User: The target is a Type II toxin-antitoxin system RelE/ParE family toxin: MNFRLYMDPTIHAVYATLPDKARDRVARFLLDSLTDPRAASAPYGDVDDGVMRLWASGDLAVVLLVGDATKTVTVLGITYAGLD

The starting nanobody, numbered sequentially along its chain, is: EVQLVESGGGLVQPGGSLRLSCAASGRTFSIIAMAWYRQAPGKGRELVAGIVLGTLTDYADSVKGRFTISRDNAKNTLYLQMNSLRPEDTAVYYCAASDNISSLSDLYNPESFDYWGQGTLVTVSS

This is the structural model for those sequences.
């Protein structure tokens, strides 16, 4: 059972403004993560609560919320440093 | 809920072009994939082209190089530019959207799509 991706309008706007190469990298990660989002990411912060996750790759960072009860992955933030 | 409305179908001669549009409305921010499917008389629905997160695309072999899928994020509109049309492209074309896919291969499974439009007829004939 795959997780569903949720991205509210504010996060969608950030995603849509990414340069093409950065947007492709984020999209590939998000799609690939939905089968096992915890395996695809690391704990966010010092305490691993299994819920707040971080994916970082070069100049990109994506913060996720993993909801088991709802079977959803929610994108909470996208950060792009522009070093590409 | 998401509602999808197709437009742009019609009668065109072989070698001609058409541009199909699919306007999405409702809770569209949950959609991660959109696709164009088609169904010729007496046949099952088949994928024509799909797009994931507005950027990752895939095409059926029969349309590669002739059709281009794109999405206008600002308008929540999906497009299919169809060039070099052939009689075998004659079909009802459907817009589809999904909240629940995990790979590009899921685009080829109609059951991956939660929302469907009513279809728009494309007839390619002399």
């Amino acid at each position: 059972m795959n997780f569903r991706l949720y991205m509210d309008p504010t996060i969608h706007a950030v995603y849509a403004t990414l340069p093409d190469k950065a947007r492709d990298r984020v999209a590939r990660f998000l799609l690939d993560s939905l089968t096992d989002p915890r395996a695809a990411s690391a704990p966010y912060g010092d305490v691993d609560d299994g819920v707040m996750r971080l994916w970082a790759s070069g100049d990109l960072a994506v913060v996720l919320l993993v909801g088991d009860a709802t079977k959803t992955v929610t994108v909470l933030g996208i950060t792009y440093a522009g070093l590409d | 809920e998401v509602q999808l409305v197709e437009s742009g179908g019609g009668l065109v001669q072989p070698g001609g072009s058409l541009r199909l549009s699919c306007a999405a409305s409702g809770r569209t921010f949950s959609i991660i994939a959109m696709a164009w499917y088609r169904q010729a008389p007496g046949k099952g629905r088949e994928l024509v082209a799909g797009i994931v997160l507005g950027t990752l695309t895939d095409y059926a072999d029969s349309v590669k190089g002739r059709f281009t899928i794109s999405r206008d994020n600002a308008k929540n509109t999906l497009y299919l530019q169809m060039n070099s049309l052939r009689p075998e492209d004659t079909a009802v074309y459907y817009c589809a959207a999904s909240d629940n896919i995990s790979s590009l291969s899921d685009l080829y499974n109609p059951e991956s799509f939660d929302y469907w439009g009513q279809g728009t007829l494309v007839t390619v004939s002399s």

Model: All structures and outcomes here come from computational predictions assessed at the binding interface, not from measurements.

User: What does the nanobody swap S103W do in CDR3?

Model: It is predicted to diminish binding sharply. S103 only grazes target L31, and with tryptophan the nanobody cannot be placed reliably. The large ring may not fit at this edge.

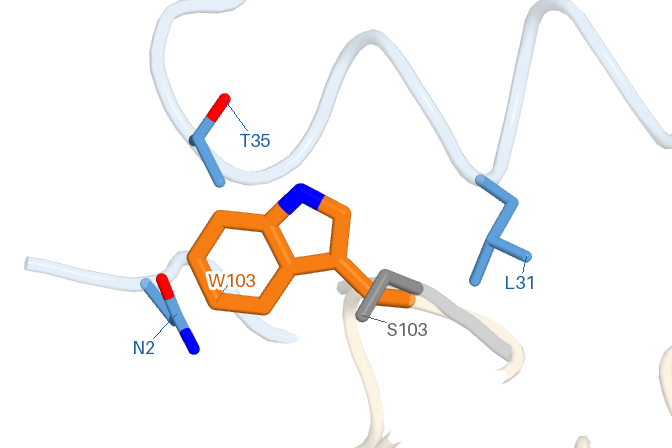
S103W, with the old side chain gray, the new one orange, and target N2, L31 and T35 blue. Throughout, dashed lines are the polar contacts of just the one model drawn; the text counts only contacts that most of the models share.

User: What about I101N together with S103W?

Model: The pair badly underperforms the starting baseline in silico. I101, also in CDR3, lightly touches target L31 and L34, and the variant has no dependable binding position. S103W does that alone, so the effect of the polar asparagine is unknown.

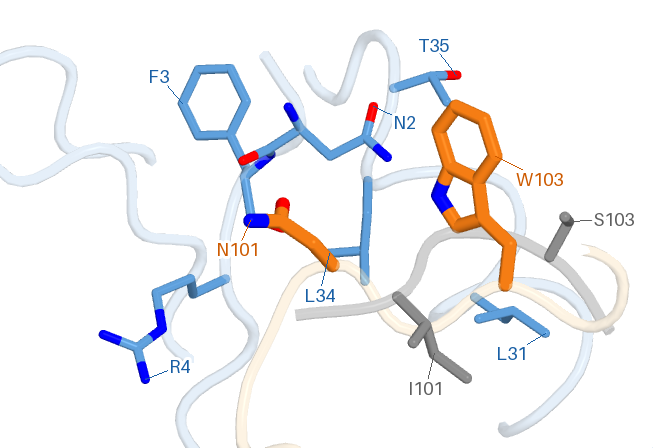
S103W and I101N overlaid on the earlier pose, near target N2, R4, L31 and L34.

User: How does V52M fare in CDR2?

Model: It is predicted to destabilize the complex. The longer methionine rests against target L31, as valine does. Binder L53 gains contact with L31 and binder T55 hydrogen-bonds to target D24, while binder S102 loses its packing against target N2. These changes do not clearly explain the decline.

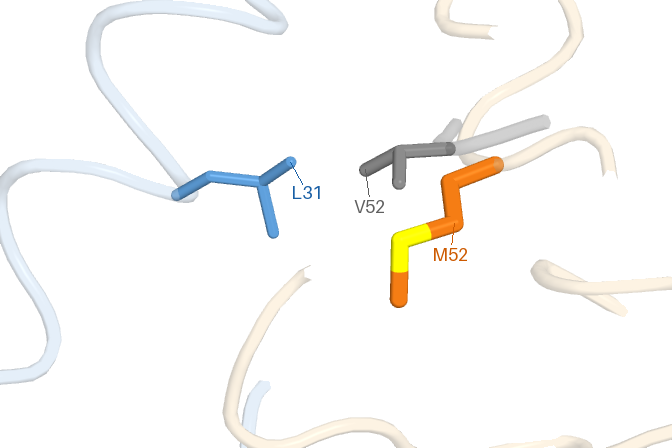
V52M beside target L31.

User: And L53K, one residue along?

Model: Predicted binding is greatly diminished. Binder L53 nestles among target L5, Y15, A27 and L30, with a backbone hydrogen bond to Y15. Lysine yields no reliable pose, probably because burying a charge in this hydrophobic pocket is costly.

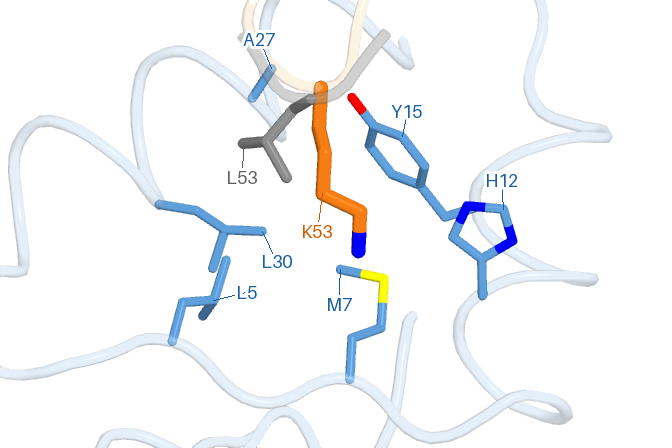
L53K overlaid on the earlier pose, among target L5, Y15, A27 and L30.

User: What happens with D99Y and S103I in CDR3?

Model: Together they are predicted to destabilize the complex severely. D99 only skims target L5, as S103 does target L31, and the variant's placement is uncertain. Both swaps replace small polar groups with bulkier, greasier ones, but neither can be singled out.

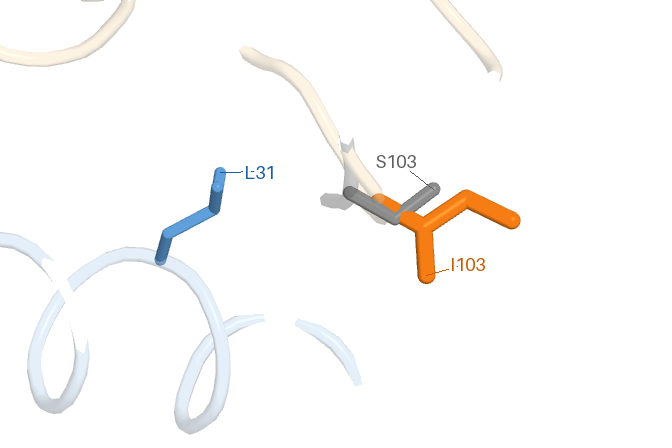
S103I overlaid on the earlier pose, beside target L31.

User: What does L53Y give?

Model: It underperforms by a wide margin in silico. Leucine's seat among target L5, Y15, A27 and L30 gives way to an unresolved binding position. Tyrosine may be too broad or too polar for the pocket.

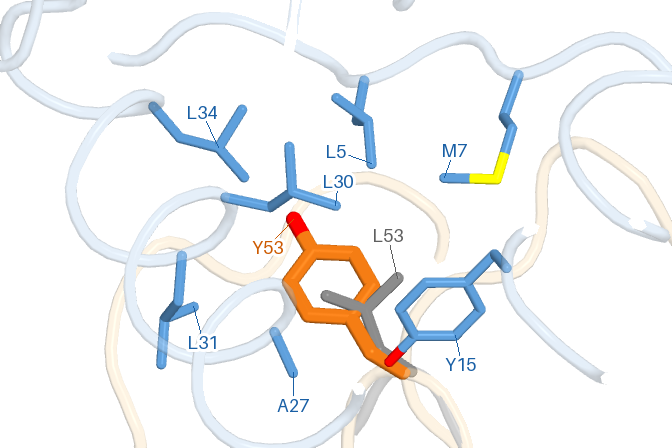
L53Y among target L5, Y15, A27, L30 and L31.

User: How about N100I with L104S in CDR3?

Model: Predicted binding is essentially unchanged, so the baseline stays. Isoleucine lies against target R4 as asparagine does, and serine brushes target L31 as leucine does. Binder S102 stops packing against target N2. Both positions seem to tolerate a change in polarity, at least together.

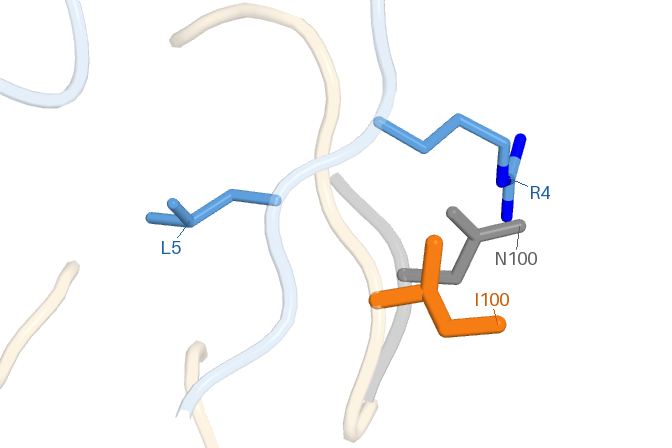
N100I near target R4 and L5, with the old binder overlaid on the new pose.

User: What is the effect of L53D?

Model: It is predicted to diminish binding drastically. Leucine's contacts with target L5, Y15, A27 and L30 have no counterpart, as no trustworthy pose emerges. Short, charged aspartate probably underfills the pocket and is costly to strip of water.

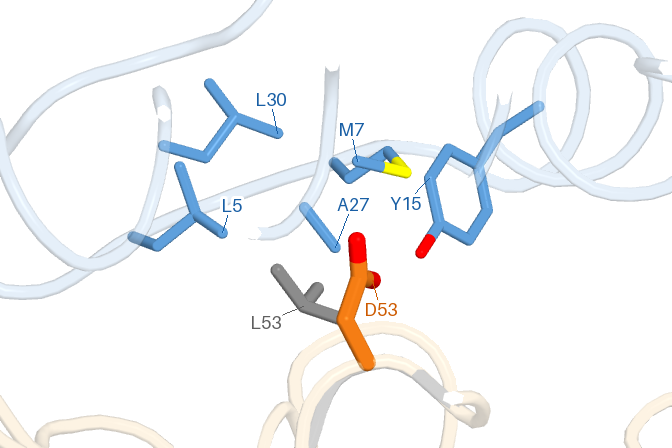
L53D overlaid on the earlier pose, among target L5, Y15, A27 and L30.

User: And F29I in CDR1 with S102L in CDR3?

Model: This step underperforms in silico. In the baseline, F29 leans on target P9 and S102 on target N2, whereas the variant cannot be positioned with confidence. Losing an aromatic ring against proline could matter, as could putting leucine beside a polar residue.

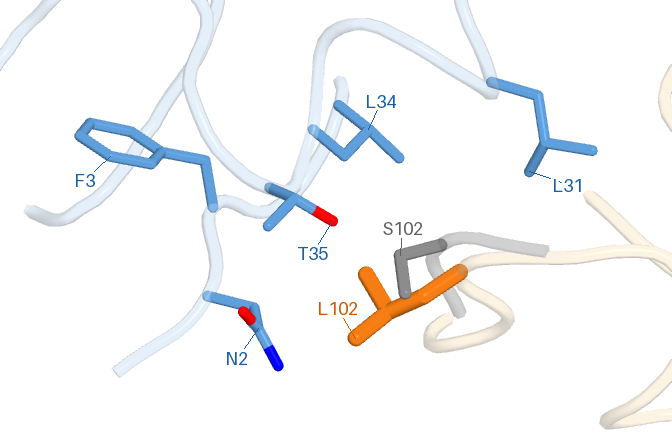
S102L near target N2, F3, L31 and L34.

User: What comes of T55V in CDR2 with I101V in CDR3?

Model: They are predicted to boost binding, and both enter the baseline. T55 only grazes target Y15, D24 and A27, while V55 rests against target R23. V101 replaces isoleucine's glancing contacts with packing against target L5 and L31, plus a backbone-to-backbone hydrogen bond with L5. Binder N100 gains contact with target Y6, and binder S102 loses its packing against target N2. The shorter valine may let CDR3 approach the target strand, though this step cannot separate the swaps.

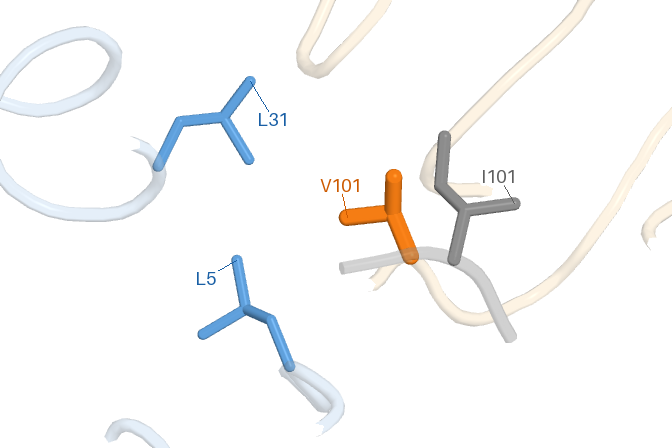
I101V near target L5 and L31, with the old binder overlaid on the new pose.

User: What does G54Y do in CDR2?

Model: It is predicted to stabilize the complex and is carried forward. Glycine makes no consistent contact, whereas tyrosine hydrogen-bonds to target H12 and lies against target Y15, A16 and R23. Binder I32 also picks up target L5, while binder V101 loses target L31. The gain plausibly comes from covering unused helical surface with a ring that also offers a polar group.

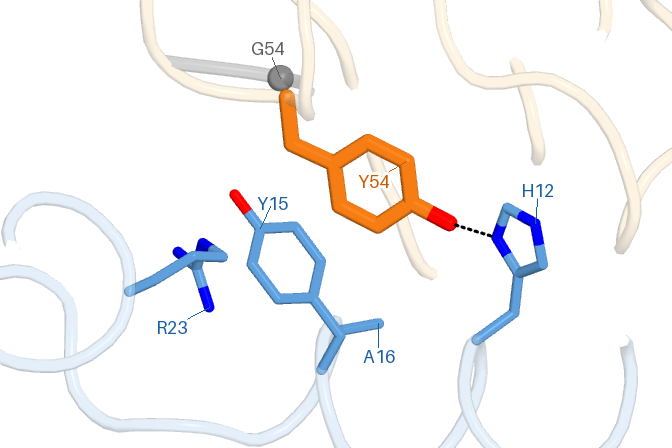
G54Y among target H12, Y15, A16 and R23.

User: How does N100S compare?

Model: It performs about the same in silico and is not kept. Serine preserves asparagine's hydrogen bond to target R4 and its packing against target R4 and Y6, although binder Y54 loses contact with target R23. A smaller polar side chain appears sufficient.

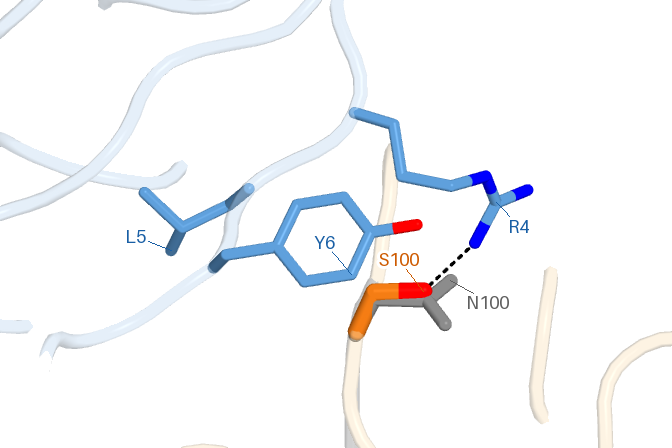
N100S beside target R4, L5 and Y6.

User: What about L53F?

Model: It is predicted to destabilize the complex greatly. Phenylalanine keeps leucine's contacts with target L5, Y15, A27, L30 and L31 and the backbone hydrogen bond to Y15, and binder Y54 adds packing against target H12. The contacts do not explain the loss. Taken with lysine, tyrosine and aspartate, it suggests that the pocket needs leucine's shape as well as its hydrophobicity.

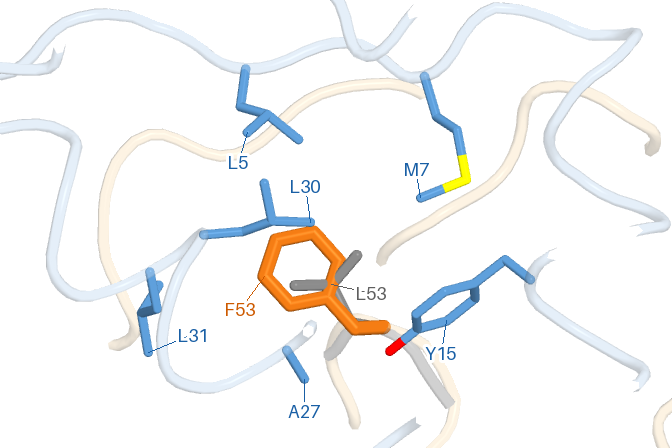
L53F among target L5, Y15, A27, L30 and L31.

User: And V55T, which restores the starting residue?

Model: It outperforms the baseline in silico and is kept. Valine's packing against target R23 gives way to faint contacts with target Y15, R23, D24 and A27. These do not explain the gain, though a hydroxyl may suit the charged surroundings. The result hints that I101V drove the earlier paired improvement, but Y54 is absent from that comparison.

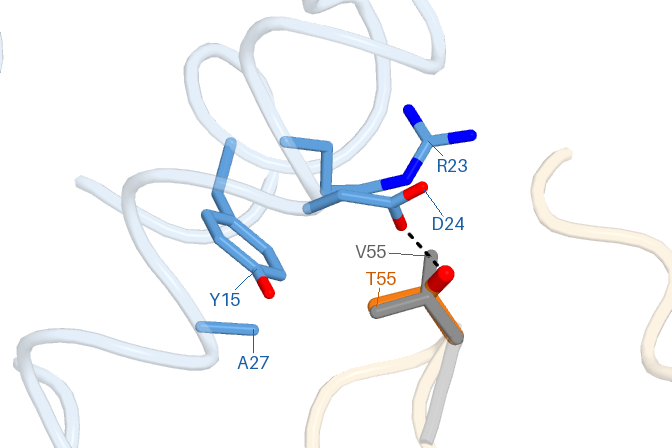
V55T near target Y15, R23, D24 and A27.

User: What do D99Y and S102R do together?

Model: They are predicted to diminish binding steeply. Position 99 only skims target L5 and Y6 either way. R102 keeps serine's backbone hydrogen bond to target N2 and contact with target R4, and adds packing against N2. However, it brings a positive charge close to R4, and binder D106 loses its salt bridge to that arginine. Binder I32 and Y54 gain packing against target Y6 and H12, respectively. Repulsion is a plausible cause, but D99Y, present in another poorly performing pair, may contribute.

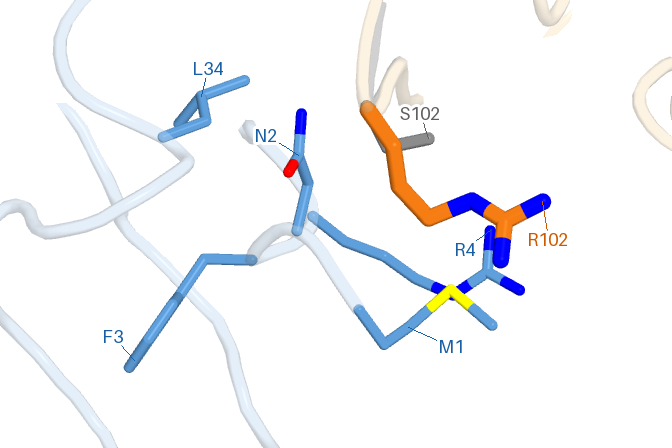
S102R near target M1, N2, F3 and R4.

User: How do I31L in CDR1 and D99N in CDR3 fare?

Model: The pair underperforms in silico. Before and after, binder position 31 just brushes target H12, and position 99 target L5 and Y6. Binder I32 shifts from target L5 to Y6, and binder Y54 gains packing against H12. Altered branching or the lost charge may reshape the loops, but the contacts leave the cause open.

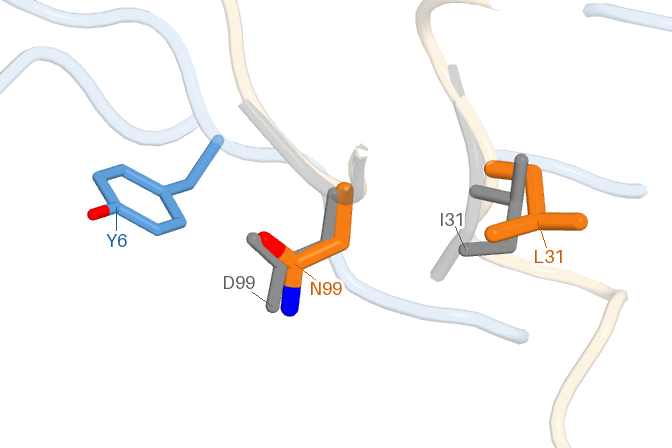
D99N and I31L with target Y6.

User: Which design is best overall?

Model: The one carrying G54Y and I101V, which far outperforms the start in silico and has a confidently predicted interface: EVQLVESGGGLVQPGGSLRLSCAASGRTFSIIAMAWYRQAPGKGRELVAGIVLYTLTDYADSVKGRFTISRDNAKNTLYLQMNSLRPEDTAVYYCAASDNVSSLSDLYNPESFDYWGQGTLVTVSS

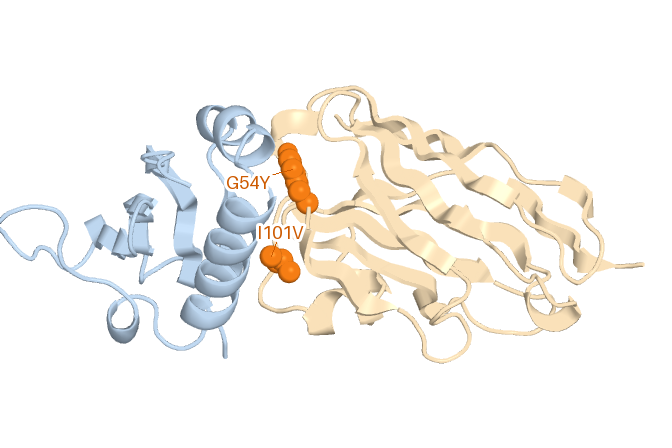
The final complex, with the target pale blue, the binder pale orange, and the G54Y and I101V side chains as orange spheres.

User: What does this target want from a binder?

Model: The predictions favor leucine at binder position 53, in the pocket formed by target L5, Y15, A27, L30 and L31, and tyrosine at 54, reaching target H12, Y15 and A16. Hydrophobic binder residues V52, L56 and L104 cover target L31, and aromatic F29 meets target P9. Threonine is preferred to valine at binder position 55.

In CDR3, they favor a compact valine at 101, its backbone paired with target L5. Small polar residues at binder positions 100 and 102 sit against target R4, with 100 tolerating change, and the binder's acidic D106 complements that arginine.

They disfavor charged or aromatic residues at binder position 53, methionine at 52 and tryptophan at 103. Positive charge near target R4 and replacement of binder D99 also look unfavorable, though that evidence comes only from paired swaps.